# Redesigning a nanobody against YigI

The target was the medium/long-chain acyl-CoA thioesterase YigI.

Target sequence: MSDFPIDNPFLESLGVRLTQWRDGYAELLMPIDASKLNRQGVLQGGAIATLLDAAAGYAGIFAASGAPARHAFTLSLTTNYLDKGLGESVTAKGFLERAGRSIFFSRGEAWVDGKLLIASAQGTFKYSRTT

Starting nanobody, numbered sequentially along the chain: QVQLQESGGGLVQPGGSLRLSCAASGSIFSIYLSGWYRQTPGNQRELVATIHVYEDELYADSLKGRFTISRENAENTVYLQMNSLKPEDTAIYYCKYLVFDRSGKLEKYWGQGTQVTVSS

Predicted complex (target, then binder):
């Protein structure tokens, strides 16, 4: 019982799990299977960007037990692809950098098999209505 | 059902060379990655080198230039050429294959391990 609920059909379809989540930090794990590879047999850049977007977003919306859930929309995400995604799984780490009242800034890192940094990203997100 | 057969290990003097091989047989649908790891007592297996289906190579930083990974597609065999061997290269070397089954699910296979001993 180490995973947090994701409640996101798209991320669920990719096999993504939210394995760590605390104030200012999120960690996601995505298994690599053939459906996530491009024609050259390496991770599709869009799959990596999806994971970074999710990790960076989750980092800014953590709510303590009993607090209302928070949601956010991505306003921008800039991704640098640093190495080829070849391995068994990808871990994306999201880090909250600065939160204002309505907008927050986060960055992310994508790691293959926990050892090779294959991409980084930074993004701007907007909090949606508090429930 | 994939079987891996490793060979080429043994005892060698510092500065010497060895060539490890690892042949994969059995029901293989699609090879994704293959490579070599090594393990010393009390430590986890560490990456030595991997090679991708399009022959992209990845090496541990400290080993680049001394070791070369290659593969023979027709026989599903991966090789590790180890040159300029040092006593710290002494370890059990394991080959590893990552393959996809017909549904695209990743399966991993390890070899039995072959001892490489570099005596000072």
């Amino acid at each position: 019982m180490s995973d947090f609920p994701i409640d996101n059909p798209f991320l669920e379809s990719l096999g993504v799990r939210l394995t760590q989540w605390r104030d200012g930090y999120a960690e996601l794990l995505m298994p690599i299977d053939a459906s996530k590879l491009n024609r050259q047999g390496v991770l599709q850049g869009g799959a990596i960007a999806t994971l970074l977007d999710a990790a960076a977003g989750y980092a800014g919306i953590f709510a303590a037990s009993g607090a209302p859930a928070r949601h956010a929309f991505t306003l921008s995400l800039t991704t640098n692809y640093l190495d080829k995604g070849l391995g068994e799984s990808v871990t994306a780490k999201g880090f909250l950098e600065r939160a204002g009242r309505s907008i927050f800034f986060s960055r992310g890192e994508a790691w293959v098999d926990g050892k090779l940094l294959i991409a980084s990203a930074q993004g701007t997100f907007k909090y949606s209505r508090t429930t | 059902q994939v079987q891996l057969q490793e060979s080429g290990g043994g005892l060698v003097q510092p500065g010497g060379s060895l060539r490890l091989s690892c042949a994969a047989s059995g029901s293989i649908f699609s090879i994704y990655l293959s490579g070599w790891y090594r393990q010393t007592p009390g430590n986890q297996r560490e990456l030595v080198a991997t090679i991708h289906v399009y022959e992209d190579e990845l090496y541990a930083d400290s080993l680049k230039g001394r070791f070369t990974i290659s593969r023979e597609n027709a026989e599903n065999t991966v090789y590790l050429q180890m040159n300029s061997l040092k006593p710290e290269d002494t370890a059990i070397y394991y080959c590893k294959y990552l393959v996809f089954d017909r549904s695209g699910k990743l399966e991993k296979y390890w070899g039995q391990g072959t001892q490489v001993t570099v005596s000072s």

Every structure and outcome here reflects a computer model's view of the interface rather than a laboratory measurement.

## CDR1 and the CDR3 aromatic

The first design made the change Ser30Arg in the nanobody's CDR1, where serine had no lasting contact with the target. It was level with the starting sequence by the score, so the start remained the baseline. Arginine only grazed the target's Ala34, probably too lightly to matter.

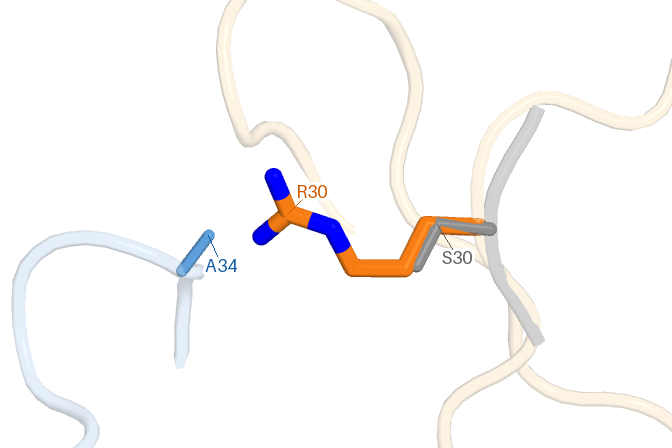
Ser30Arg near the target's Ala34, with the old side chain in gray, the new one in orange and target residues in blue. Throughout, dashed lines are the polar contacts of just the one model drawn; the description keeps to bonds found in a majority of the models.

Next came Leu33Pro with Phe100Tyr. Leu33 had rested against the target's Leu86, while Phe100, in CDR3, lay across its Asp33, Ala34 and Leu37. This design was far inferior by the score, and the model could not place it reliably. Proline may have distorted the backbone, or tyrosine's hydroxyl may have suited a largely nonpolar contact poorly.

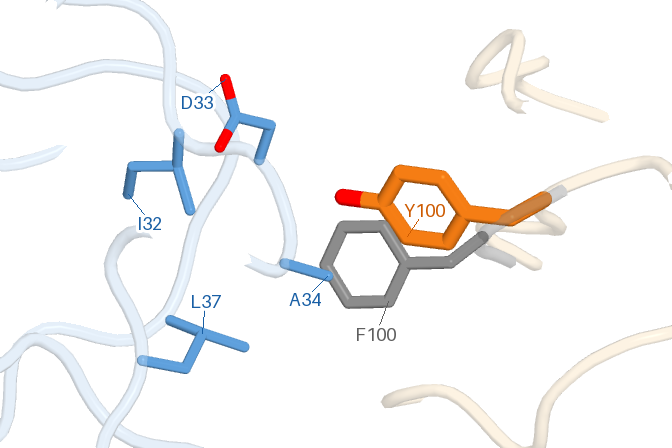
Phe100Tyr laid onto the earlier design's pose, with the target's Ile32, Asp33, Ala34 and Leu37.

Another design paired Asp56Tyr with Phe100Val. Asp56, in CDR2, had formed a salt bridge with the target's Lys84, and Phe100 had covered the patch around its Leu37. Predicted binding was much worse, with no trustworthy pose. Losing the charge pair, shrinking the ring to a short branched side chain, or both could have been responsible.

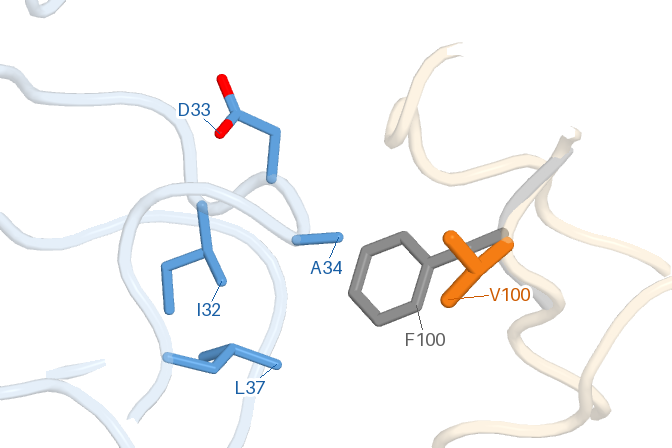
Phe100Val laid onto the earlier design's pose, beside the target's Ile32, Asp33, Ala34 and Leu37.

His52Pro was combined with Phe100Leu, another replacement of the ring on that patch. His52 had hydrogen-bonded to the backbone of the target's Gly41 and touched its Leu86. The result was far inferior by the score, and its placement was uncertain. Proline cannot donate a hydrogen bond and leucine lacks a flat aromatic face, so either might have hurt.

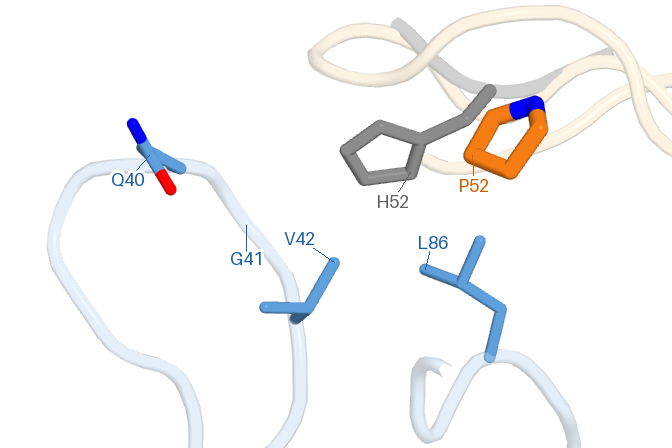
His52Pro laid onto the earlier design's pose, with the target's Gln40, Gly41, Val42 and Leu86.

Tyr32Leu and Lys96Tyr were then made together. Tyr32 had nestled among the target's Ile32, Leu37, Leu86 and Gly87, hydrogen-bonding to the Gly87 backbone, and Lys96 had formed a salt bridge with the target's Glu88. The design was predicted to bind much worse and had no dependable pose. Leucine may have underfilled the ring's space, while tyrosine could not supply lysine's charge.

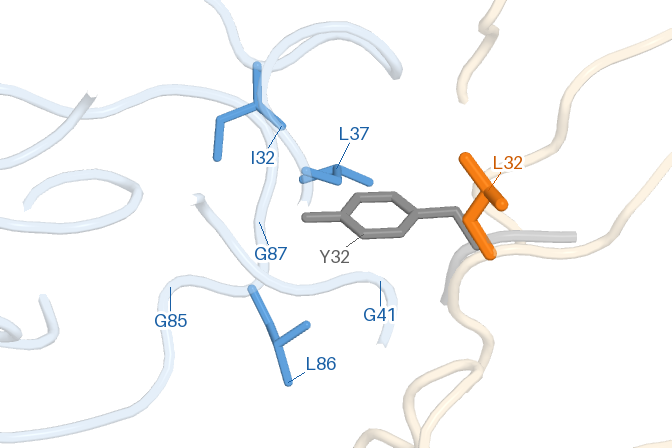
Tyr32Leu laid onto the earlier design's pose, among the target's Ile32, Leu37, Gly41, Gly85, Leu86 and Gly87.

Leu98Ile accompanied Phe100Tyr in the next design. Leu98 had leaned on the target's Glu88, and Phe100 on its Asp33, Ala34 and Leu37. Conservative as both changes were, the pair was far inferior by the score, with no convincing arrangement on the target. CDR3 may have needed a precise fit that an added hydroxyl or a shifted branch upset.

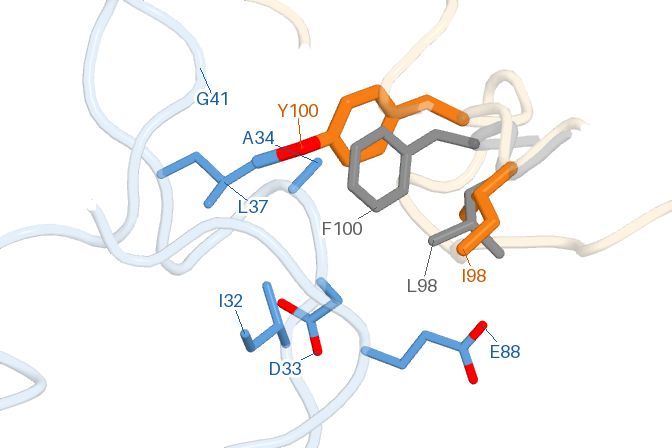
Phe100Tyr and Leu98Ile, with the target's Ile32, Asp33, Ala34, Leu37, Gly41 and Glu88.

## The edges of CDR2 and CDR3

The following design carried Leu58Arg and Leu106Asn. Leu58 had only brushed the target's Leu116, and Leu106 had lain against its Glu88. The pair was predicted to bind better and became the baseline. Arg58 formed a salt bridge with the target's Asp83, and Asn106 hydrogen-bonded to the target backbone at Ile32 and Gly87. The nanobody's Leu98 also gained contact with Gly87, and its Lys108 now lay against Glu88. Both new side chains had found polar partners that leucine could not satisfy, a plausible explanation, though their contributions were not separated.

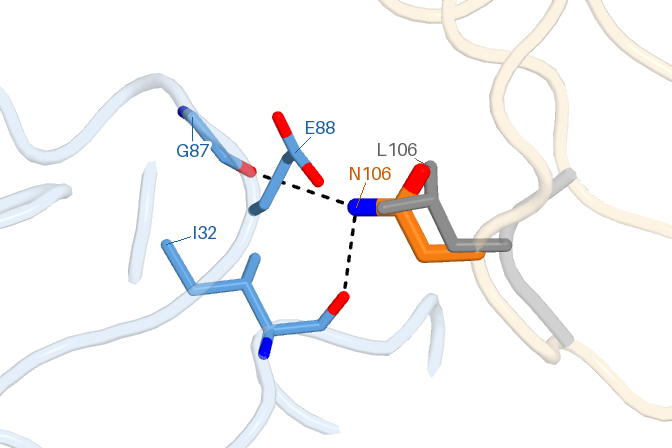
Leu106Asn beside the target's Ile32, Gly87 and Glu88.

Tyr54Gly removed a CDR2 ring that had touched the target's Gln40. The design was superior by the score and was carried forward. Glycine made no persistent contact, but the nanobody's Arg58 gained a hydrogen bond to the backbone of the target's Lys84. Less bulk or greater backbone freedom may have helped CDR2 settle.

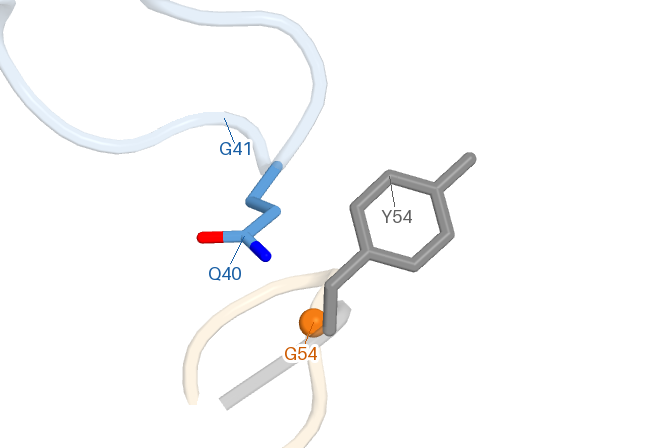
Tyr54Gly near the target's Gln40 and Gly41.

Gly54Asn was then paired with Asn106Leu. Gly54 had no regular partner, whereas Asn106 had bonded to the target backbone at Ile32 and Gly87. Predicted binding was worse, so the baseline stood. Asn54 hydrogen-bonded to the backbone of the target's Gln40, and Leu106 returned to its Glu88, but the extra packing by the nanobody's Leu98 and Lys108 disappeared. Asn106 may have been holding CDR3 close, although losing glycine could also have mattered.

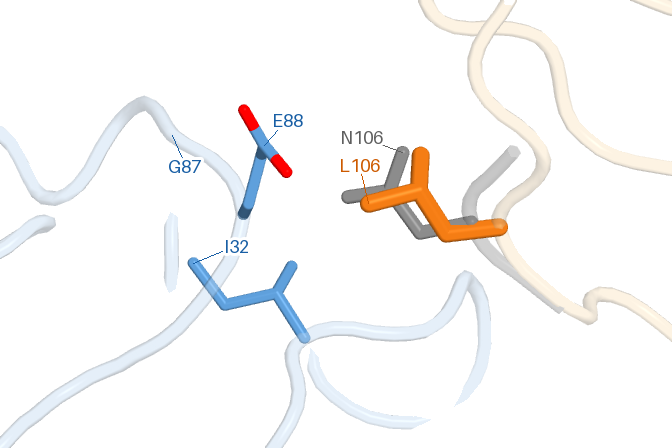
Asn106Leu with the target's Ile32, Gly87 and Glu88.

## The surface around the target's Leu86 and Gly87

Tyr32Phe came with Val99Ile. Tyr32 had combined nonpolar packing with a hydrogen bond to the target's Gly87 backbone, while Val99 had no consistent target contact. Superior by the score, this design became the baseline. Phe32 still touched the target's Ile32, Leu37, Leu86 and Gly87 without that hydrogen bond, Ile99 made no stable contact, and the nanobody's Arg58 lost its backbone bond to Lys84. These contacts did not explain the gain, but suggested that the hydroxyl was dispensable.

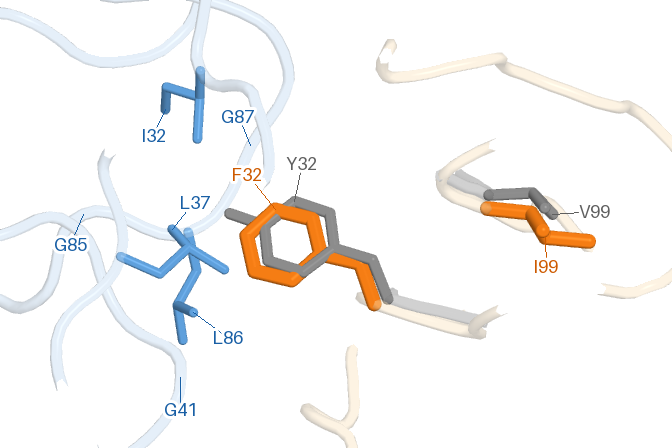
Tyr32Phe and Val99Ile, with the target's Ile32, Leu37, Gly41, Gly85, Leu86 and Gly87.

Phe32Tyr was tried with Asp56Gly. Phe32 had sat among the target's Ile32, Leu37, Leu86 and Gly87, and Asp56 had paired with its Lys84. The design was predicted to bind worse and was set aside. Tyr32 regained the hydrogen bond to Gly87 but no longer packed against it, and Gly56 lost touch with the target. The nanobody's Glu55 took over the Lys84 salt bridge and also touched the target's Val42. That substitute may have been less favorable, or the hydroxyl may have carried a cost.

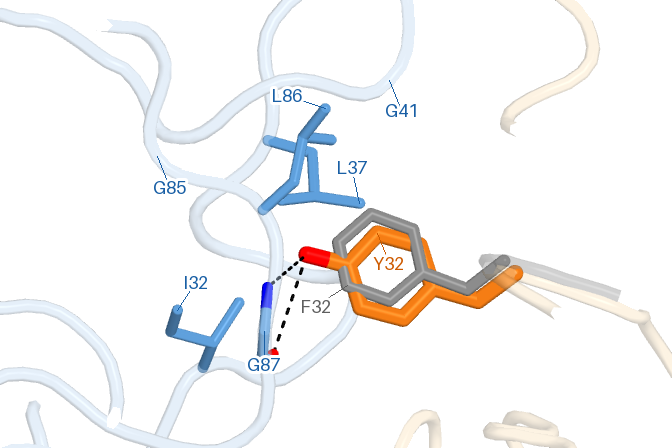
Phe32Tyr among the target's Ile32, Leu37, Gly41, Gly85, Leu86 and Gly87.

Phe100Tyr and Asn106Thr altered the ring on the target's Asp33, Ala34 and Leu37 and the amide bonded to its Ile32 and Gly87 backbone. The design was far inferior by the score and could not be positioned with confidence. Threonine may have been too short to replace asparagine. Tyr100 had now fared badly with three different partners, which cast suspicion on it without isolating its effect.

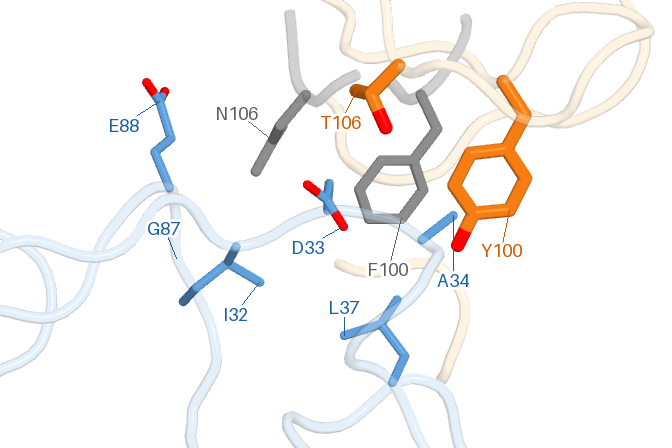
Phe100Tyr and Asn106Thr beside the target's Ile32, Asp33, Ala34, Leu37, Gly87 and Glu88.

His52Phe and Lys96Tyr replaced the histidine bonded to the target's Gly41 backbone and a lysine paired with its Glu88. This design was predicted to bind much worse. Phe52 lay on the target's Leu86 and Gly87, while Tyr96 touched and hydrogen-bonded to Glu88. The nanobody's Asp56 gained contact with Leu86, and its Arg58 bonded to the Lys84 backbone. However, its Phe32 lost Leu86 and Gly87, and its Leu33 lost Leu86. The new rings may have crowded out CDR1, besides sacrificing the Gly41 bond and a salt bridge.

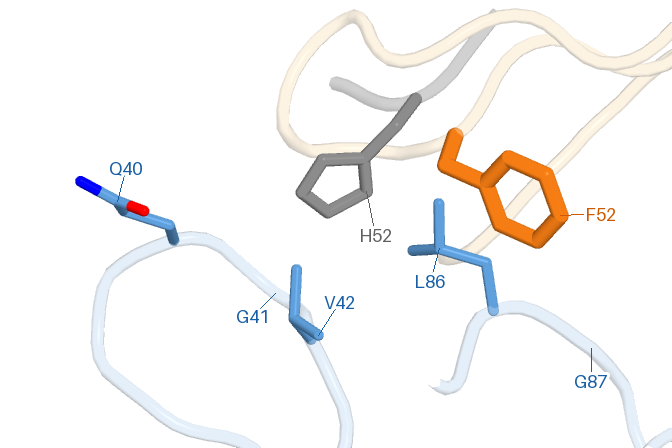
His52Phe with the target's Gln40, Gly41, Val42, Leu86 and Gly87.

## Along the target's Asp83 to Glu88 loop

Asp56Glu lengthened the acidic side chain that touched and formed a salt bridge with the target's Lys84. It was inferior by the score and was not kept. Glutamate made the same contacts, so these offered no explanation. Its extra flexibility may have made the pairing costlier.

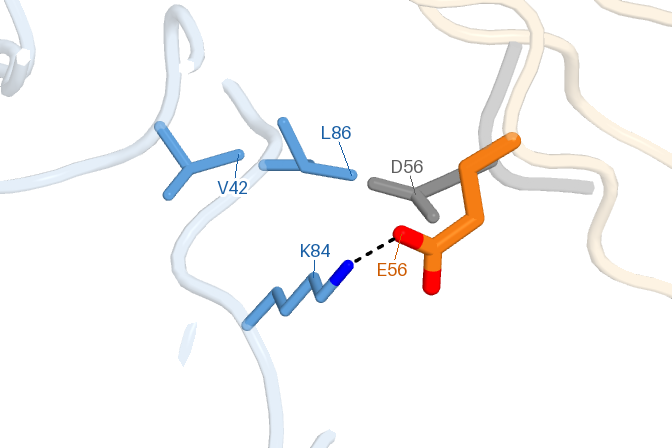
Asp56Glu near the target's Val42, Lys84 and Leu86.

Leu33Arg changed the CDR1 side chain resting on the target's Leu86. Predicted binding was much worse, and the model found no reliable pose. This change acted alone, and a long, charged side chain was probably a poor match for a compact nonpolar contact.

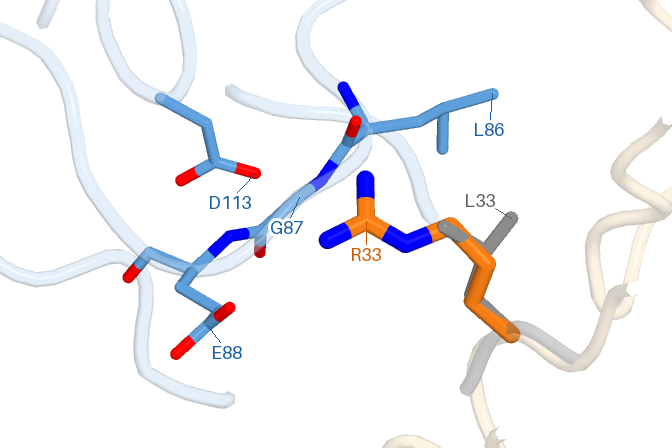
Leu33Arg laid onto the earlier design's pose, with the target's Leu86, Gly87, Glu88 and Asp113.

Arg58Asn was combined with Asn106Asp. Arg58 had paired with the target's Asp83, and Asn106 with its backbone at Ile32 and Gly87. The design was far inferior by the score, with an uncertain pose. Asn58 could not form a salt bridge, while Asp106 lacked the amide's hydrogen-bond donor and put negative charge near the target's Glu88. Either could have accounted for the decline.

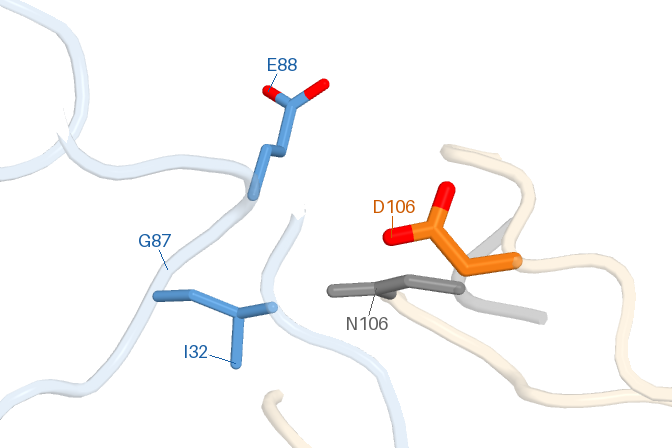
Asn106Asp laid onto the earlier design's pose, beside the target's Ile32, Gly87 and Glu88.

## What the predictions favored on YigI

The best design carried Tyr32Phe, Tyr54Gly, Leu58Arg, Val99Ile and Leu106Asn. It was predicted to bind far better than the start, though its interface was modelled with only moderate confidence.

Its sequence: QVQLQESGGGLVQPGGSLRLSCAASGSIFSIFLSGWYRQTPGNQRELVATIHVGEDERYADSLKGRFTISRENAENTVYLQMNSLKPEDTAIYYCKYLIFDRSGKNEKYWGQGTQVTVSS

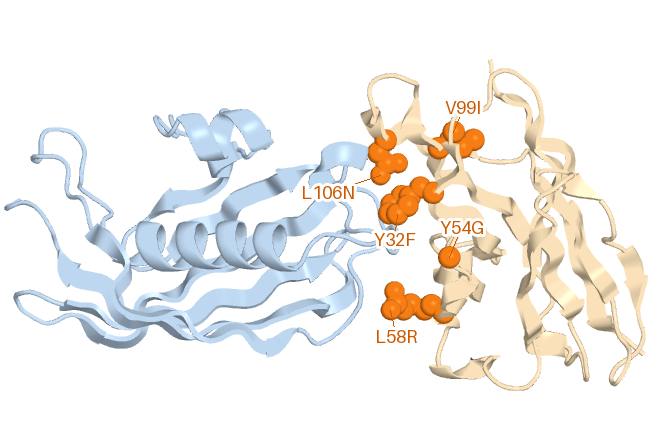
The whole final complex, with the target in pale blue, the nanobody in pale orange and side chains that differ from the start as orange spheres.

The predictions favored nonpolar side chains over the target's Ile32, Ala34, Leu37, Leu86 and Gly87, supplied by the nanobody's Phe32, Leu33, Leu98 and Phe100. Around these, they favored complementary charges: the nanobody's Asp56 for the target's Lys84, Arg58 for Asp83, and Lys96 and Lys108 for Glu88. The target's backbone offered hydrogen bonds, at Gly41 to the nanobody's His52, at Ala34 to its Gly104 backbone, and at Ile32 and Gly87 to its Asn106. At nanobody position 54, glycine was preferred to tyrosine even though it gave up a contact.

The clearest things to avoid in the nanobody, each tested alone, were arginine at 33 and, less severely, glutamate at 56. Replacing His52, Lys96, Phe100 or Asn106 was also disfavored, but only ever alongside another change, so the case for keeping each was less direct.